Fitting a helical minibinder to the loops of a DUF732 protein

Loops pose a mixed chemical problem for a binder. Their greasy side chains favor a cover of other greasy groups, while the backbone amides and carbonyls between them need hydrogen bonds, from water or from a partner. The site here, on a DUF732 domain-containing protein from Mycobacteriaceae, consists mostly of such loops. The binder is a helical miniprotein of 72 residues.

Target sequence: MAHADQASYIQYINDHNLRIPLWTDGQLYGMGVKICMFLHEGMSPQEVSDAQGPTMFLDNMGVIRASQETICPDTLR

Starting binder: SVVDYYLSVIKRAVELFDAGDKEGAKKYVKEKLKPLIEDPDHRRVAEQIQKSLDYRIDQGNMDIFRDALAQH

Computed backbone of the complex, before any changes:
């Protein structure tokens, strides 16, 4: 369910120490959804990471994995 | 709070950037974040904030930081 993936995403982010405490859970989830959108458009995880540059997350590849594990697991193939 | 401290540094950096002083903005950020970078409890976050600010100042786009300020 859509609400369940937000909770799982934020839990993953927190468990892996990926966040800077300047943005809300909703803002972080919105960024995760956007990451999934880019992956579905055909960008590789590395291409997404490179396009983002340094971000509000402590580890760009880590947050992309968080998005894939929780919001868009179909992209893990 | 440390979040208020980061926000104050971000606010001044944006002001310096808007005034056209990119090098002053980067210098200000480096000086203000140095104590947090030297503190192991804050280093990881402070280093990332400095790196992100340096990158955005150089790119000429501070929108991610304006968004953070707007939420507070």
């Amino acid at each position: 369910m859509a609400h369940a993936d937000q909770a799982s995403y934020i839990q993953y982010i927190n468990d892996h120490n990926l966040r800077i405490p300047l943005w809300t859970d909703g803002q972080l989830y919105g960024m995760g959804v956007k990451i999934c959108m880019f992956l579905h458009e055909g960008m590789s995880p590395q291409e997404v990471s490179d396009a983002q540059g340094p971000t509000m997350f402590l580890d760009n590849m880590g947050v992309i994995r968080a998005s894939q594990e929780t919001i868009c697991p179909d992209t893990l193939r | 709070s440390v979040v208020d401290y980061y926000l104050s540094v971000i606010k001044r950096a944006v002001e310096l950037f808007d005034a056209g002083d990119k090098e002053g903005a980067k210098k200000y950020v480096k000086e203000k974040l140095k104590p947090l970078i030297e503190d192991p409890d804050h280093r990881r976050v402070a280093e990332q904030i400095q790196k992100s600010l340096d990158y955005r100042i150089d790119q000429g786009n501070m929108d991610i930081f304006r968004d953070a300020l707007a939420q507070h």

All the structures and binding outcomes that follow are computational estimates, and none has been measured.

The site has two main stretches, one around the target's I20, L22 and W23 and another from its P54 to L58. The binder's third helix spans both, its fourth lies near the target's W23, and its first touches the target's P21 and L22. Each mutant carries one substitution and is compared with the template, meaning the best design so far. At first that is the starting binder.

K51L, in the third helix, leaves the modelled interaction about as strong as before. The lysine rests against the target's P54, and the leucine does the same. A proline ring can sit against the carbon stem of lysine or the branches of leucine, so the charge probably matters little here. The template keeps K51.

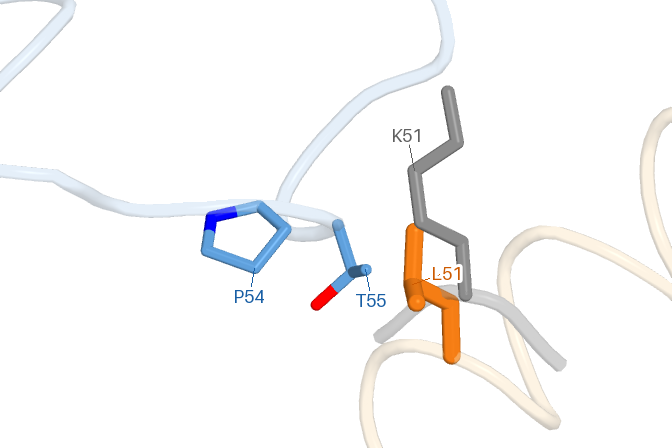
K51L beside the target's P54 and T55, with the old side chain in gray, the new one in orange and target residues in blue. These views use one predicted model apiece and draw its polar contacts as dashes; a bond that most other predictions lack is treated as absent in the text.

V45P, earlier in the same helix, also makes no real difference to predicted binding. Proline takes over valine's contacts with the target's I20 and L58, although the binder's Q48 and S52 stop hydrogen bonding to the backbone of the target's T55. Proline is usually awkward in a helix, but it is compact and nonpolar like valine, which may be enough at this spot. V45 stays.

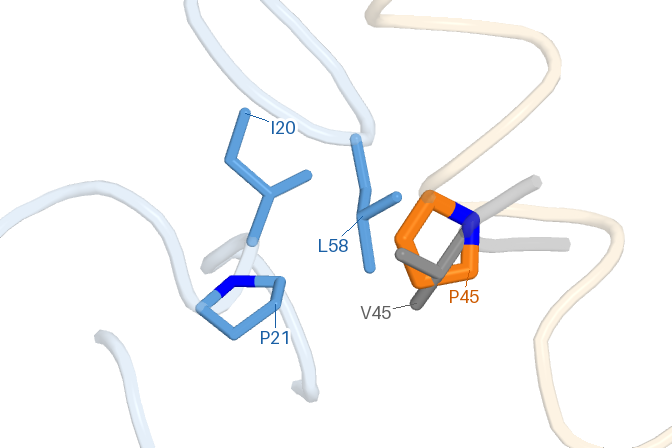
V45P with the target's I20, P21 and L58.

The I49W mutant is predicted to bind more weakly. In the template, this third-helix isoleucine nestles against the target's I20 and L22, a natural match of aliphatic side chains. With tryptophan, no reliable arrangement of the complex emerges, so its contacts are unknown. The large, rigid indole may simply not fit, and the substitution is dropped.

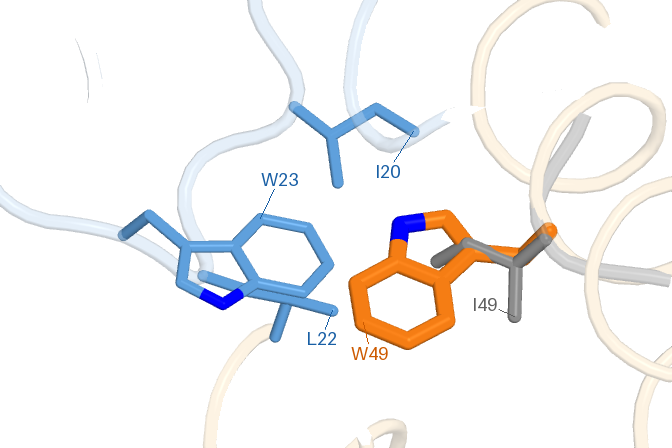
I49W laid onto the template's pose, near the target's I20, L22 and W23.

H72F, at the binder's last residue, is expected to hurt. The histidine hydrogen bonds to the backbone of the target's L22, while the mutant cannot be placed on the target with confidence. Phenylalanine keeps a ring but has no polar side-chain atoms, which might suit exposed backbone poorly. That is only a guess without a trustworthy structure. H72 remains.

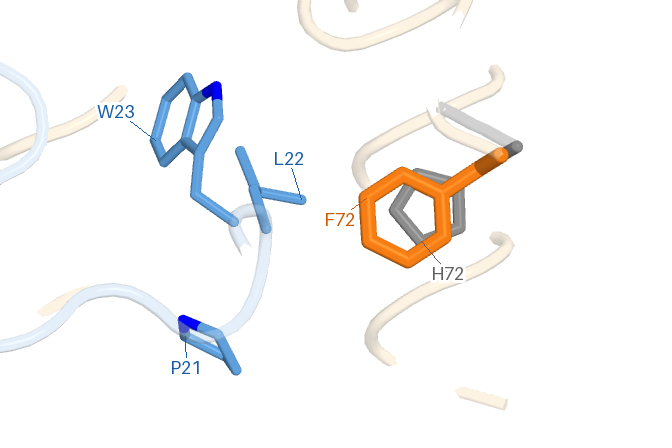
H72F overlaid on the template's pose, beside the target's P21, L22 and W23.

With A68V, in the fourth helix, predicted binding holds level. Alanine touches the target's W23, and the larger valine reaches L22 as well. The binder's Y6 also meets that leucine, but the binder's I64 leaves the target's M56 and the bond from S52 to the target's T55 backbone disappears. Gains and losses seem to cancel, and the template keeps its alanine.

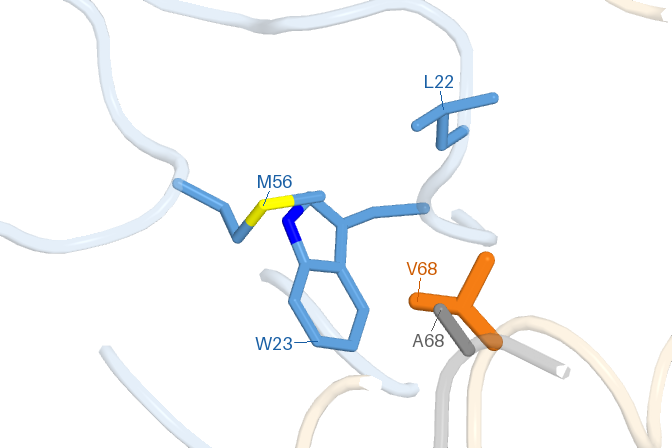
A68V with the target's L22, W23 and M56.

The modelled interaction gets weaker with R44F. This third-helix arginine does two jobs, hydrogen bonding to the backbone of the target's N17 and lying against its L58. Phenylalanine could in principle cover the leucine, but its ring cannot supply the hydrogen bond. The mutant's binding geometry is too uncertain to check this, and it is set aside.

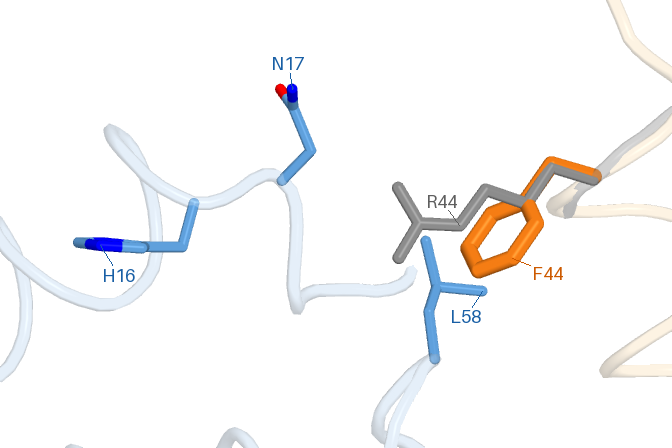
R44F placed on the template's pose, near the target's H16, N17 and L58.

R44Y is likewise predicted to bind more weakly, again without a dependable model of the complex. Tyrosine does have a hydrogen-bonding group, but on the end of a stiff ring. Together, these mutants suggest that reaching the target's N17 backbone while covering L58 depends on arginine's flexibility, its charge or both. R44 is retained.

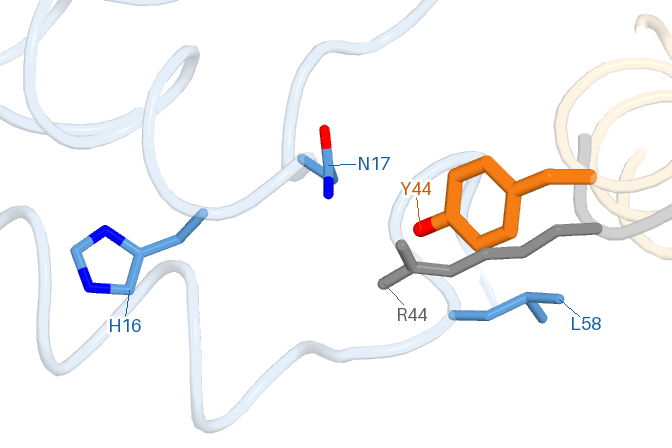
R44Y with the target's H16, N17 and L58.

I49F is expected to hurt binding, and its position on the target is left unresolved. Phenylalanine is smaller than tryptophan and thoroughly hydrophobic, yet it too is a poor replacement for the isoleucine against the target's I20 and L22. The likely issue is shape, with a branched aliphatic group fitting where a flat ring does not. I49 stays.

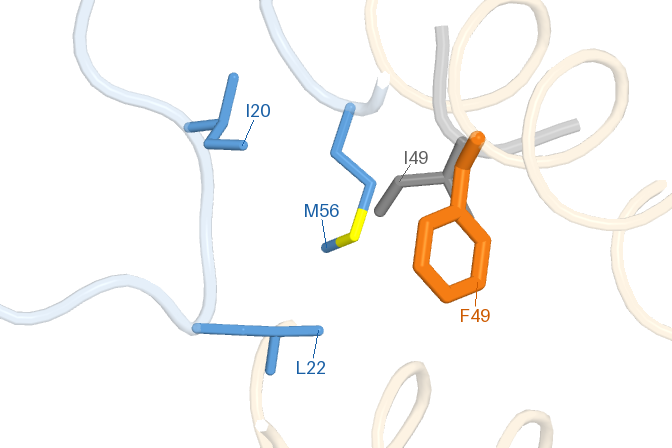
I49F with the target's I20, L22 and M56.

With Q48R, in the third helix, the modelled interaction gets stronger. Glutamine lies against the target's I20 and L58 and hydrogen bonds to the backbone of T55 and F57. Arginine keeps all of this except the T55 bond, and adds contact with the target's P54 and a hydrogen bond to N60. Its long carbon stem and polar tip appear well matched to a patch that is both greasy and polar.

The far end of the interface changes too. The backbone of the binder's I64 now hydrogen bonds to the target's W23, the binder's F65 meets the same tryptophan, and its Q71 touches the target's T24. H72 lets go of the target's L22 backbone, so that bond is evidently dispensable. The Q48R mutant becomes the template.

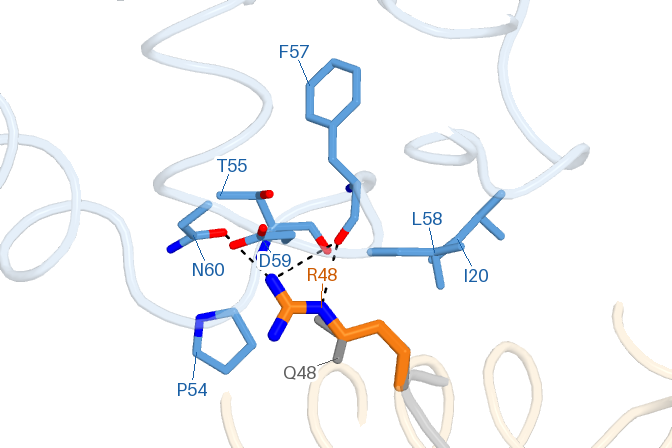
Q48R among the target's I20, P54, T55, F57, L58, D59 and N60.

F65K, in the fourth helix, is predicted to bind far more weakly. The template's phenylalanine sits against the target's W23, ring against ring, whereas the lysine mutant yields no convincing complex. Lysine can interact with tryptophan, but here a flexible, charged chain is probably a poor stand-in for a broad nonpolar face. The substitution may also disturb the binder's own packing. F65 is kept.

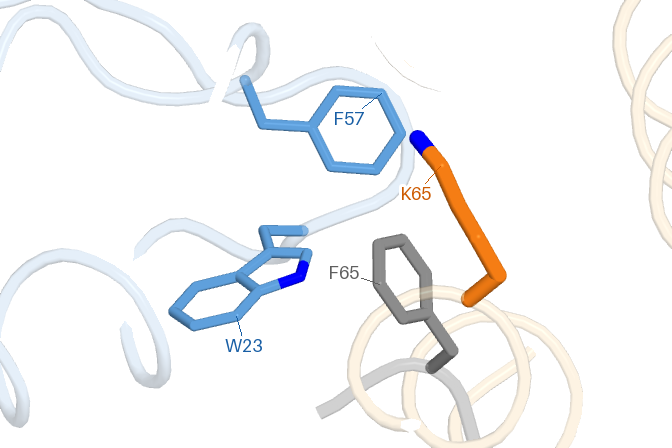
F65K with the target's W23 and F57.

Q71N, near the end of that helix, is expected to help. Glutamine only rests against the target's T24, while asparagine hydrogen bonds to the target's L22 backbone and to Q27. The side chains carry the same amide and differ by one methylene, so the shorter one presumably holds it at a better distance from these partners. The template now carries Q48R+Q71N.

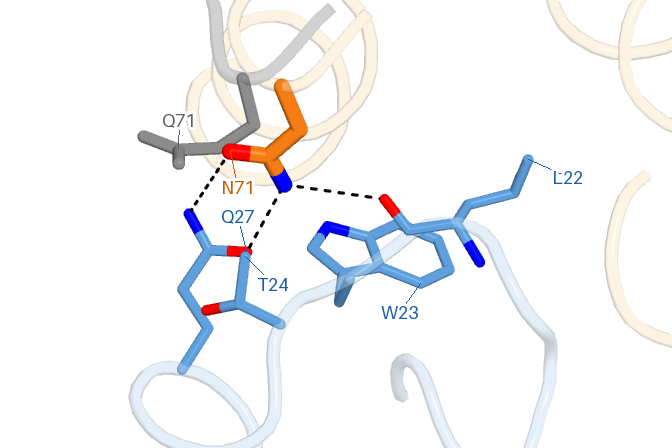
Q71N beside the target's L22, W23, T24 and Q27.

Y55F, back in the third helix, has no appreciable effect on the modelled interaction. The tyrosine lies over the target's G53 and P54, and phenylalanine covers the same residues along with the target's Q52. The ring seems to do the work in this template, with little owed to the hydroxyl. Y55 is left in place.

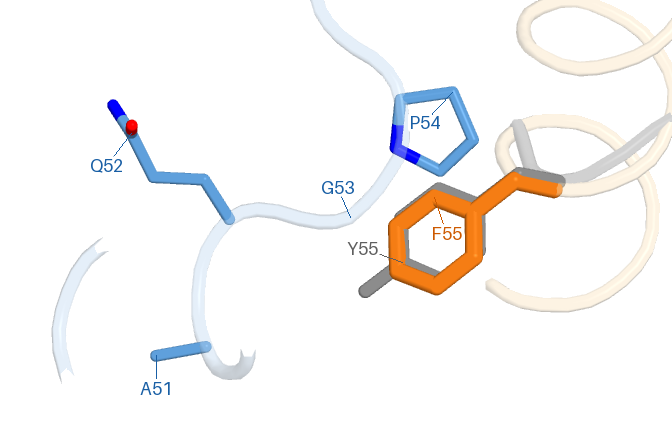
Y55F with the target's A51, Q52, G53 and P54.

A68V, made this time on the Q48R+Q71N template, is predicted to bind much more weakly. Valine touches the target's W23 just as alanine does, but the binder's I64 loses its backbone hydrogen bond to W23 and its contact with the target's M56, and V45 comes away from the target's L58. New contacts from the binder's V3, R48 and I49 to the target's P21, T55 backbone and L22, respectively, do not compensate.

The starting design, which tolerated valine, had no bond between I64 and the target's W23 to lose. One reading is that the fourth helix now sits in a way that leaves no room for extra bulk. A substitution that is neutral in one template can be costly in another, and A68 stays.

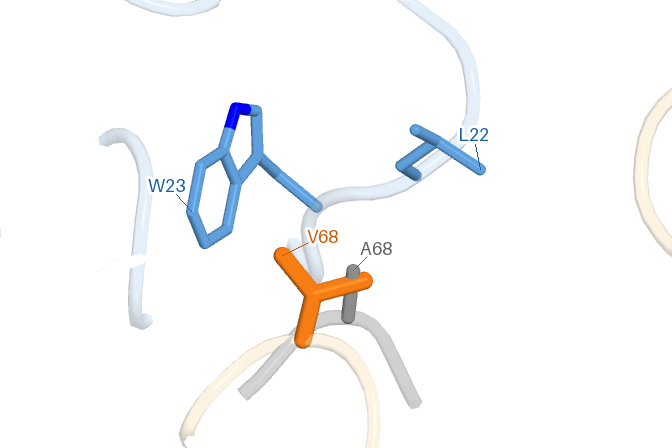
A68V with the target's L22 and W23.

The modelled interaction also gets much weaker with A68L. Leucine reaches the target's L22 as well as W23, the binder's F65 meets the target's M56, and R48 and H72 gain bonds to the target's T55 and L22 backbone, respectively. But as with valine, the I64 bond to the target's W23 and the V45 contact with its L58 vanish, and R44 also releases the target's N17. The shared losses suggest that a larger residue at 68 nudges the whole binder out of position. Alanine is retained.

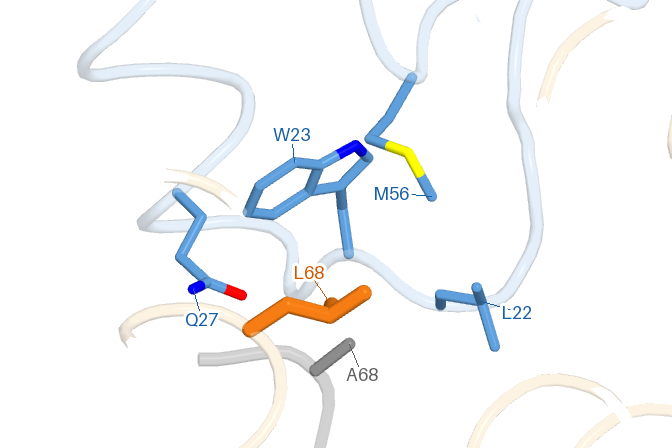
A68L with the target's L22, W23, Q27 and M56.

V45D is expected to hurt badly. Valine sits against the target's I20 and L58, and with aspartate the binder has no well-defined placement. A carboxylate between those greasy side chains would give up water and get little in return. Since proline was tolerated in the starting design, the position seems to need nonpolar character more than valine's exact shape. The substitution is discarded.

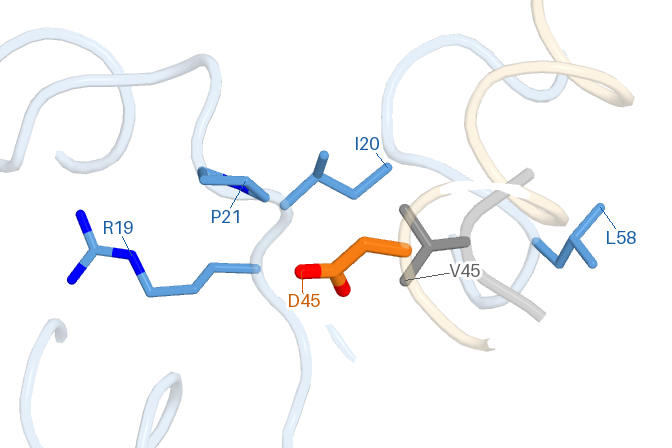
V45D with the target's R19, I20, P21 and L58.

The S52L mutant is predicted to bind far more tightly. In the current template, this third-helix serine touches the target's P54 and hydrogen bonds to its backbone. Leucine gives up the bond and spreads across the target's P54, T55 and M56. Nearby, the binder's R48 gains hydrogen bonds to both the backbone and side chain of the target's T55, and Y55 bonds to the backbone of the target's Q52. The binder's R56 loses its bond to the target's P54, and I64 leaves the target's M56. Leucine probably covers nonpolar surface that serine was too small to reach, while its neighbors look after the loop's polar groups. S52L is carried forward.

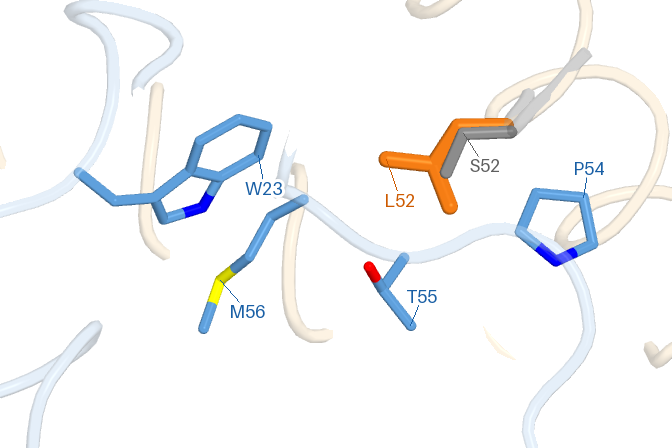
S52L against the target's W23, P54, T55 and M56.

The best design overall is Q48R+S52L+Q71N. Its interface is modelled with confidence, and it is predicted to bind far more tightly than the starting binder.

Final binder: SVVDYYLSVIKRAVELFDAGDKEGAKKYVKEKLKPLIEDPDHRRVAERIQKLLDYRIDQGNMDIFRDALANH

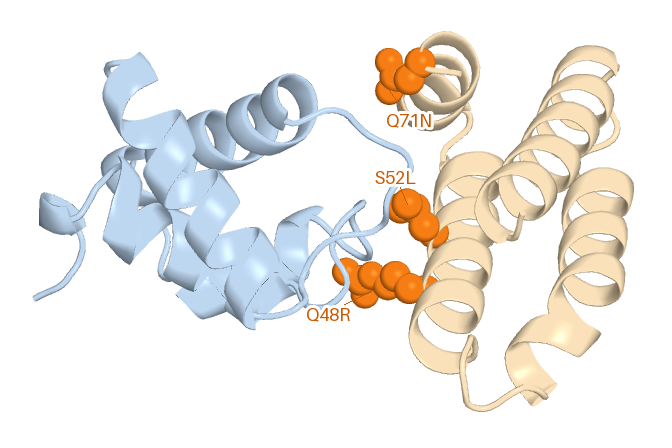
The whole final complex, with the target in pale blue, the binder in pale orange and the side chains that differ from the start as orange spheres.

For this target, the predictions favor a third helix that pairs aliphatic packing with long, flexible hydrogen-bond donors. That means leucine at binder position 52 over the target's P54 to M56, a compact nonpolar residue at 45 against the target's I20 and L58, and isoleucine at 49 beside I20. Arginine is favored at 44 for the target's N17 backbone, and at 48 for its T55, F57 and N60. Binder positions 51 and 55 look more forgiving, accepting lysine or leucine and tyrosine or phenylalanine, respectively.

On the fourth helix, the predictions favor phenylalanine at 65 and a small alanine at 68 against the target's W23, with asparagine at 71 to meet the target's L22 backbone and Q27. They argue against aromatic replacements at binder positions 44 and 49, phenylalanine at 72, aspartate at 45 and lysine at 65, and against extra bulk at 68 once R48 and N71 are in place.